The target is small ubiquitin-related modifier.

Target sequence: MANEKPKEGVKTENNDHINLKVAGQDGSVVQFKIKRHIPLSKLMKAYCERQGLSMRQIRFRFDGQPINETDTPAQLEMEDEDTIDVFQQQTGGVY

Starting binder sequence: SESLSEQREAGELAINDAVAIVLLMDIGEPEEILAYIREAARELRRMGVKASIVADWIARNIRSMVEWIEADDPGELEAGLRRIIEELRNQ

Here is the predicted structure of the unmutated complex.
């Protein structure tokens, strides 16, 4: 019985994964599906491969905060359709 | 052929998108991984990319794909990728 109530979950996936948008400074948006336990570093690497960017030259932020390599969507409490912002390393106040 | 560089870039994007899904969804089973790659190939074919171009792109990157994709059985993944290449070249 375990307190299992199907919230809006009739159409909700297994809560194992979410869709995230990655927004570049040029206005581009790339969407990724990721399981909530997978490190966001894999998403950041996939984004760099898609865009032809070096991971060492850009920074990723969620809600204005840097995303660490070991952070997962679950740990940051991300929700479906949340947005990750991408900045050049010299952009966004580092310089 | 005039847009060969554009077709090559489209192929890279679609296949790389499939690889990203596999990684981000933590898919390790070779048959499941191959299904994503095959769907990406079908998508490229629908967009008008020739089967031989898709096959050549996979063939050129097969080592990188096997190394980058953390499959439960990398040898089975490689064999399956080779089969996809053959299927495309027979179209």
């Amino acid at each position: 019985m375990a307190n299992e109530k199907p919230k809006e979950g009739v159409k909700t996936e297994n809560n194992d994964h979410i869709n995230l948008k990655v927004a570049g400074q040029d206005g581009s948006v790339v969407q990724f599906k990721i399981k909530r336990h997978i490190p966001l570093s894999k998403l950041m690497k996939a984004y760099c491969e898609r865009q032809g960017l070096s991971m060492r030259q850009i920074r990723f932020r969620f809600d204005g905060q840097p995303i660490n390599e070991t952070d997962t969507p679950a740990q940051l409490e991300m929700e479906d359709e949340d947005t990750i912002d991408v900045f050049q390393q010299q952009t966004g106040g580092v310089y | 052929s005039e847009s060969l560089s554009e077709q090559r870039e489209a192929g890279e994007l679609a296949i790389n998108d499939a690889v990203a899904i596999v990684l981000l969804m933590d898919i390790g089973e070779p048959e499941e991984i191959l299904a994503y790659i095959r769907e990406a190939a079908r998508e490229l074919r629908r967009m008008g990319v020739k089967a031989s171009i898709v096959a050549d792109w996979i063939a050129r990157n097969i080592r990188s794909m096997v190394e980058w994709i953390e499959a439960d059985d990398p040898g089975e993944l490689e064999a399956g990728l080779r089969r996809i290449i053959e299927e495309l070249r027979n179209q």

All structures and binding outcomes described here are computed, and none is measured.

## Trial 1: positions 12 and 68

The variant with E to R at position 12 and W to R at position 68, set against the starting design, is predicted to be a stronger binder and becomes the current lead. In helix 1, R12 gains a slight contact with target E49, while position 68 in helix 3 loses its packing against target K45 and E49. Attraction to E49 may help, but neither swap is isolated.

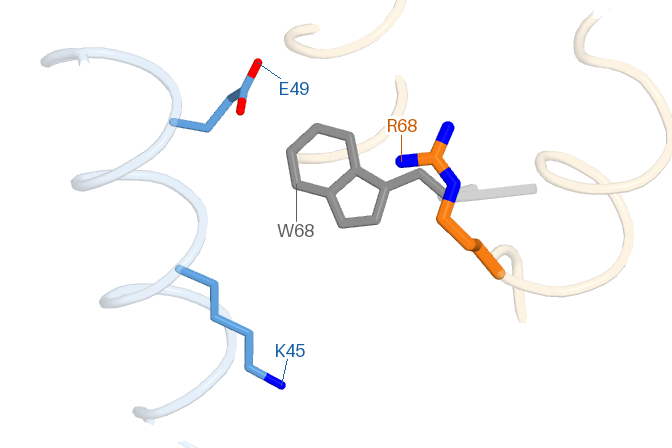
W to R at position 68 near target K45 and E49, with the old side chain gray, the new one orange and target residues blue. In every panel, a dashed line is a polar contact in that particular model; the description keeps to bonds found in a majority of the models.

## Trial 2: positions 17 and 23

After D to T at position 17 and L to K at position 23, predicted affinity is greatly reduced. In the current lead, D17 grazes target R50, and L23 grazes target I38 and K42. The variant cannot be placed reliably, perhaps because removing an acid and adding a base suits this positive surface poorly.

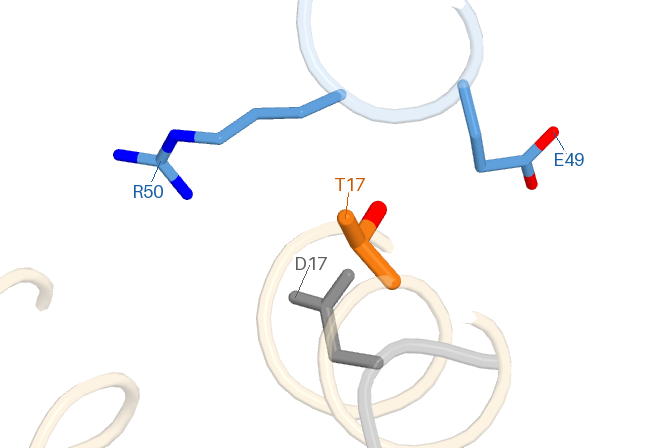
D to T at position 17, with target E49 and R50.

## Trial 3: positions 25 and 26

With M to I at position 25 and D to Q at position 26, computed affinity decreases sharply. M25 ends helix 1 against target H17, K33, I34 and K35, and D26 in the following loop rests on target I38. No dependable complex emerges for the variant; either isoleucine's branching or the lost charge could be responsible.

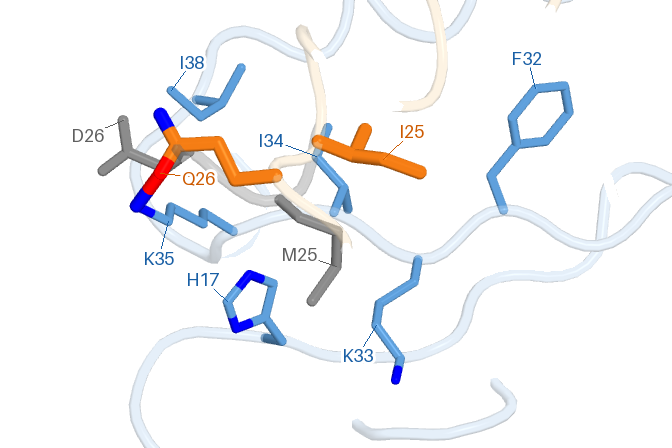
M to I at position 25 and D to Q at position 26, with target H17, K33, I34, K35 and I38.

## Trial 4: position 68

Against the current lead, R to E at position 68 is predicted to give a better binder, and the swap is kept. Neither side chain touches the target consistently here, so contacts do not explain the gain. An acid may be more compatible than arginine with nearby target K45.

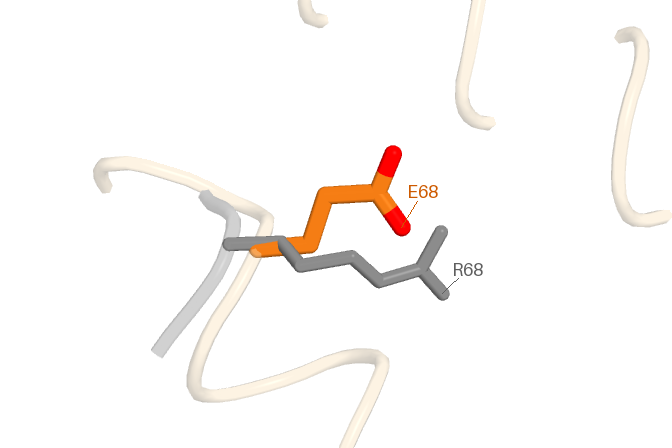
R to E at position 68, with no target residue close enough to draw.

## Trial 5: position 24

The variant with L to F at position 24 seems, as modelled, to bind far less strongly than the current lead. L24 nestles among target F32, I34, K42 and L43, and shares a backbone hydrogen bond with target K35. Placement becomes uncertain with phenylalanine, suggesting that this largely hydrophobic pocket requires leucine's shape.

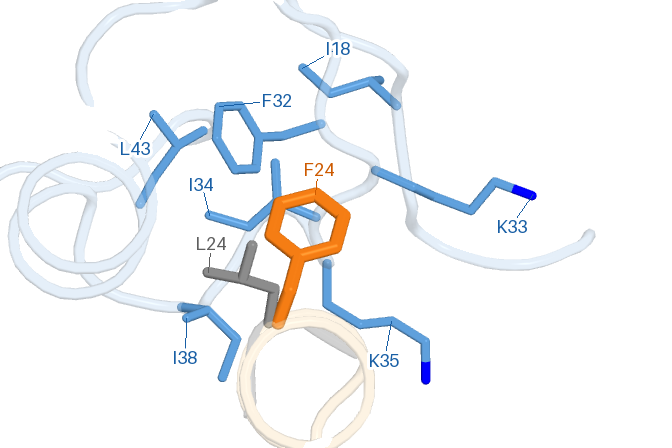
L to F at position 24, overlaid on the earlier pose, with target F32, I34 and L43.

## Trial 6: position 23

In simulations of the complex, the variant with L to V at position 23 is predicted to bind more favorably than the current lead and replaces it. Leucine only brushes target I38 and K42, whereas valine settles against K42. Its compact shape may fit the aliphatic stem of that lysine better.

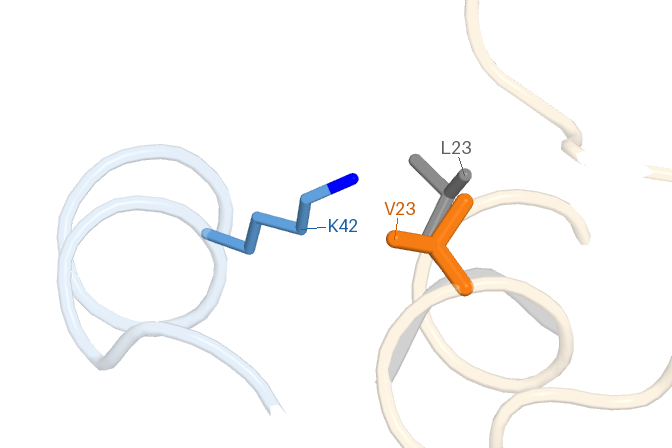
L to V at position 23, beside target K42.

## Trial 7: position 17

The variant with D to F at position 17, set against the current lead, is predicted to be a far weaker binder. D17 forms a salt bridge with target R50, which phenylalanine cannot do. The lack of a convincing bound arrangement suggests that this charge pair helps anchor helix 1.

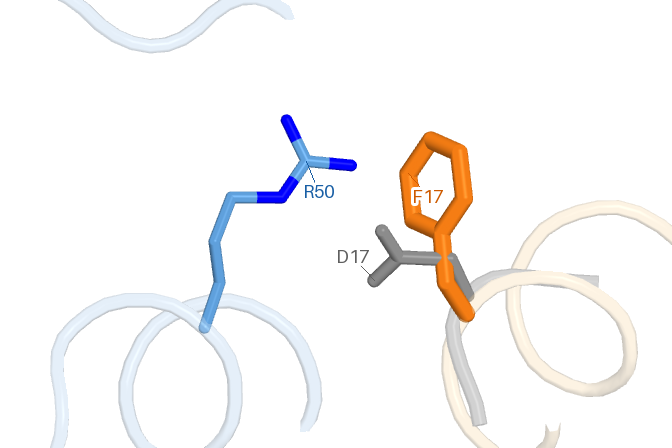
D to F at position 17, overlaid on the earlier pose, with target R50.

## Trial 8: positions 17 and 24

After D to Q at position 17 and L to Y at position 24, modelled affinity is much reduced. Glutamine lacks the charge that pairs with target R50, and tyrosine probably crowds leucine's pocket at target F32, I34 and L43. The variant has no trustworthy pose, and the two effects cannot be separated.

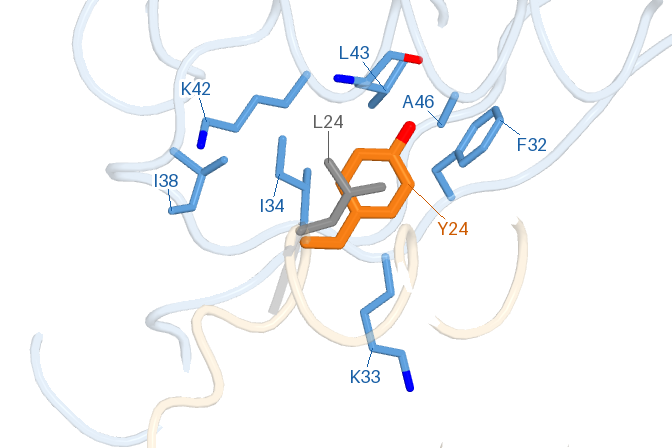
L to Y at position 24, overlaid on the earlier pose, with target F32, I34, K42 and L43.

## Trial 9: positions 2 and 26

With E to L at position 2 and D to G at position 26, predicted affinity falls steeply. Position 2 makes no lasting target contact in either form. D26 hydrogen-bonds to target H37 and lies against H37 and I38, whereas glycine merely skims target K35 and I38. That loss is the likelier cause, despite a new backbone hydrogen bond from binder M25 to target H17.

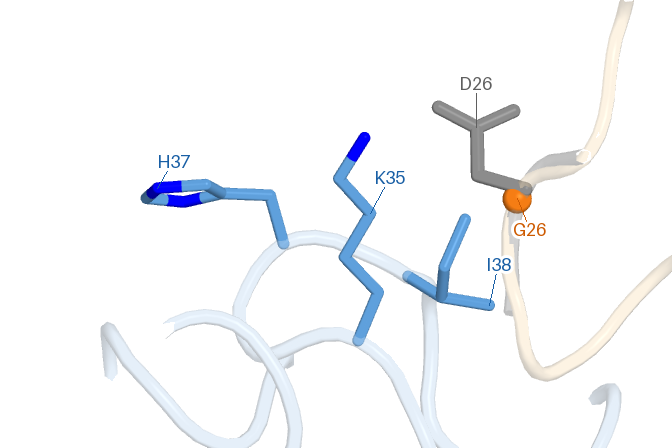
D to G at position 26, with target K35, H37 and I38.

## Trial 10: positions 40 and 68

Against the current lead, A to G at position 40 with E to W at position 68 is predicted to give a poorer binder. E68 by now forms a salt bridge with target K45, which tryptophan trades for packing against target K45 and A46. Binder L13 gains packing against target R50, while D26 loses it against target H37. Position 40 is off the interface, but glycine may destabilize helix 2, so either swap could be at fault.

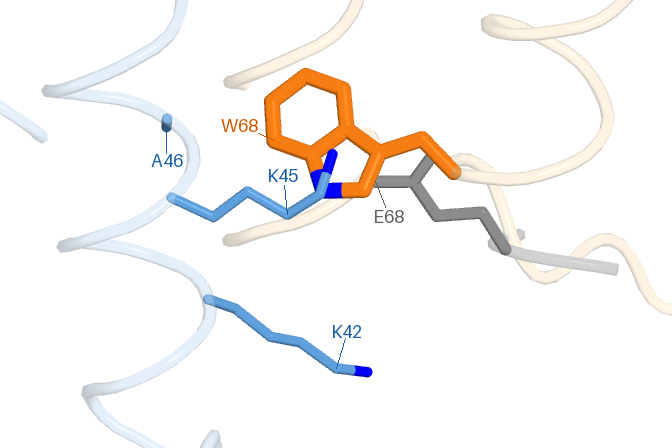
E to W at position 68, with target K42, K45 and A46.

## Trial 11: position 23

The variant with V to D at position 23 is expected to bind less strongly than the current lead. Valine's packing against target K42 gives way to glancing contacts with target I38 and K42. No salt bridge forms, so nonpolar fit seems more useful here than opposite charge.

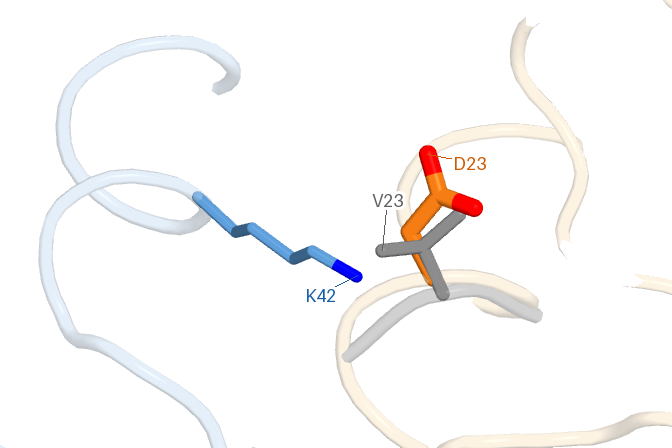
V to D at position 23, beside target K42.

## Trial 12: positions 2 and 21

In simulations, the variant with E to L at position 2 and I to Y at position 21 is predicted to bind more favorably than the current lead, and both swaps are kept. Position 2 stays off the interface, while Y21 in helix 1 lightly touches target K33, where isoleucine has no consistent contact. Binder R12 gains a hydrogen bond to the backbone of target E49, and L13 packs against target R50. These gains may outweigh the approach of binder E68 to the like-charged E49.

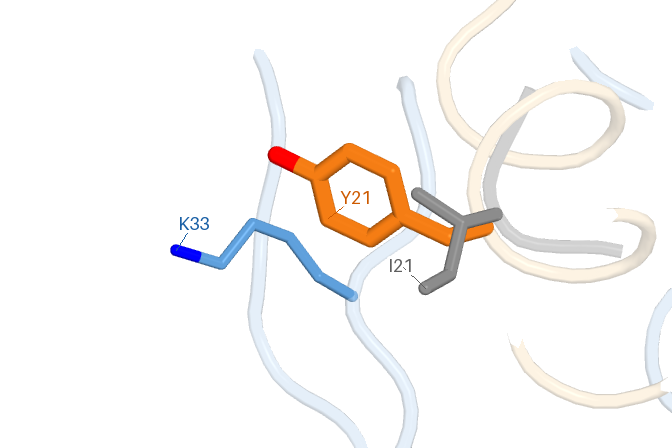
I to Y at position 21, beside target K33.

## Trial 13: positions 16 and 20

The variant with N to W at position 16 and A to L at position 20 is expected to be a much weaker binder than the current lead. Faint contacts with target E49 and A46, respectively, become full packing, yet binder R12 loses its hydrogen bond and L13 leaves target R50. The added bulk may wedge helix 1 away from the target's helix.

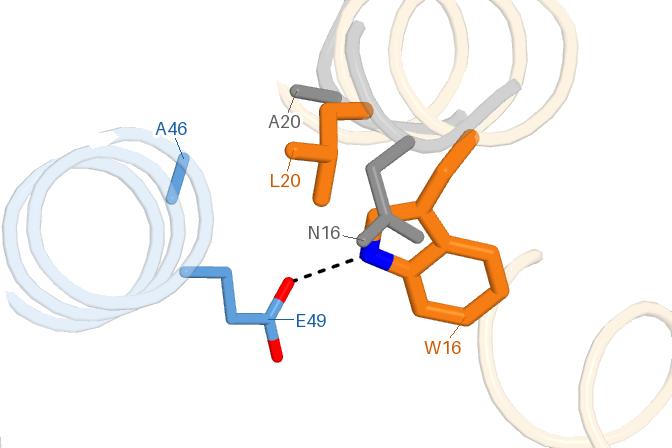
N to W at position 16 and A to L at position 20, with target A46 and E49.

## Trial 14: position 24

After L to Q at position 24, computed affinity is severely reduced, and no reliable pose remains. Glutamine is close to leucine in size but polar, so the pocket at target F32, I34 and L43 appears to demand hydrophobicity as well as shape.

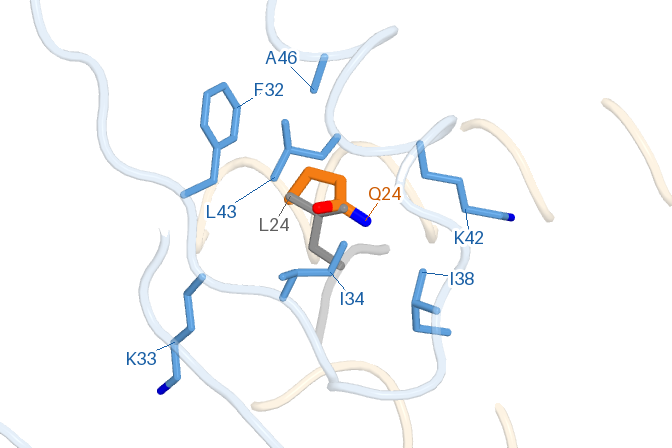
L to Q at position 24, with target F32, I34, K42 and L43.

## Trial 15: positions 13 and 26

With L to F at position 13 and D to G at position 26, modelled affinity decreases greatly. F13 only grazes target R50, where leucine packs, and glycine again forfeits the hydrogen bond to target H37. Binder R12 also loses its hydrogen bond, and M25 slips off target I34 and K35. Both variants with G26 fare badly, which implicates it without isolating it.

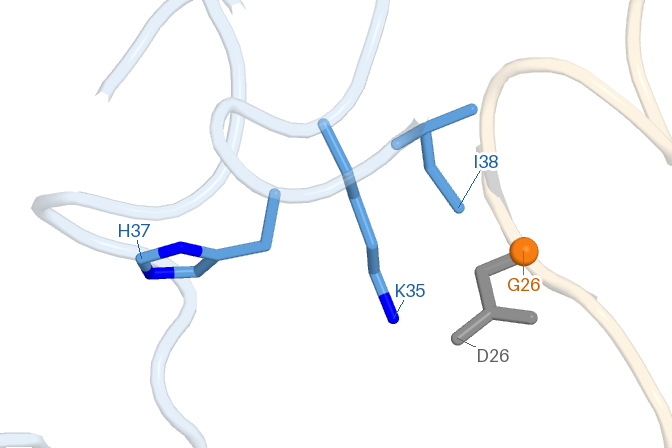
D to G at position 26, with target K35, H37 and I38.

## Trial 16: position 70

Against the current lead, E to H at position 70 is predicted to leave binding about unchanged, and the swap is not kept. This loop residue gives up its salt bridge with target K42 and gains nothing, suggesting that the pair contributes little.

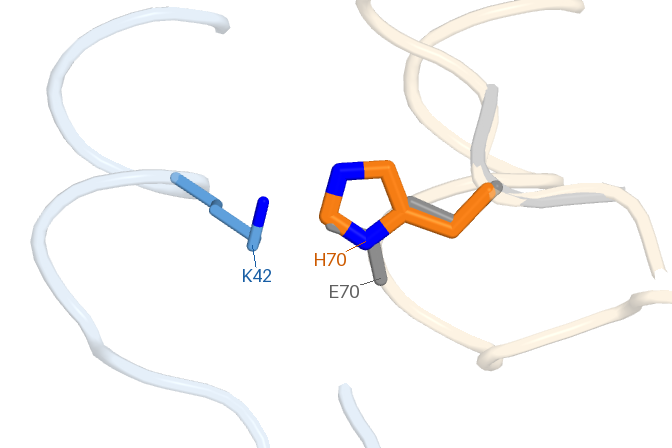
E to H at position 70, near target K42.

## Trial 17: positions 16 and 68

The variant with N to V at position 16 and E to W at position 68 is predicted to bind more strongly than the current lead, which it replaces. Where asparagine brushes target E49, valine packs against both E49 and R50. Tryptophan covers target K45, A46 and E49 and removes a like-charge pairing. Binder R12 gains a hydrogen bond to the backbone of target R50, while M25 loses a backbone hydrogen bond to target K35. Neither swap can be credited alone.

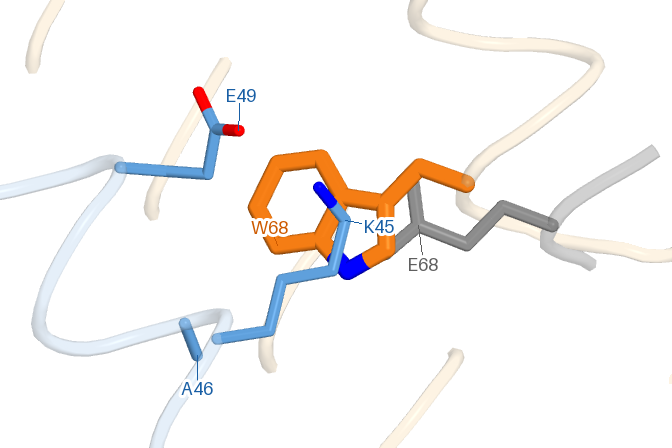
E to W at position 68, with target K45, A46 and E49.

## What the predictions favor

The best design is that of trial 17, predicted to bind far better than the start. It carries L2, R12, V16, Y21 and V23, with W68 restored.

Final binder sequence: SLSLSEQREAGRLAIVDAVAYVVLMDIGEPEEILAYIREAARELRRMGVKASIVADWIARNIRSMVEWIEADDPGELEAGLRRIIEELRNQ

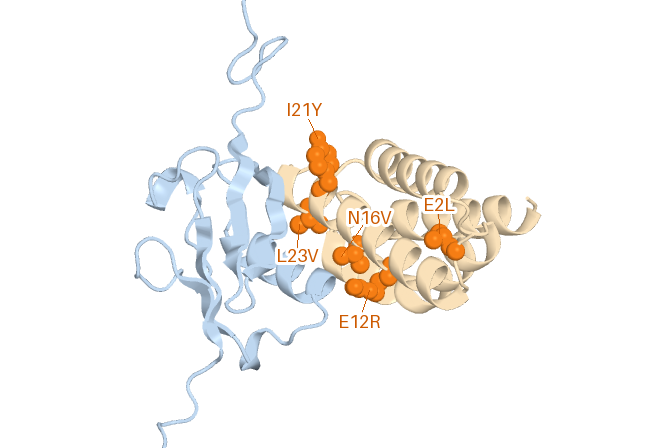
The final complex, with the target pale blue, the binder pale orange and side chains that differ from the start as orange spheres.

The predictions favor an interface carried by helix 1 and the loop after it. Its core is leucine at position 24 in the pocket of target F32, I34 and L43, with aspartate at 17 paired to target R50. Paired swaps also support flexible M25 along the target's strands and D26 bonded to target H37. Compact, nonpolar valine suits position 23. Binder R12, L13 and V16 engage target E49 and R50, and Y21 meets target K33, though their separate contributions are untested. Position 68 appears to depend on context, and the salt bridge at 70 seems dispensable.

The predictions disfavor aromatic or polar residues at 24, loss of the acid at 17 or 26, charge at 23, and combined bulk at 16 and 20.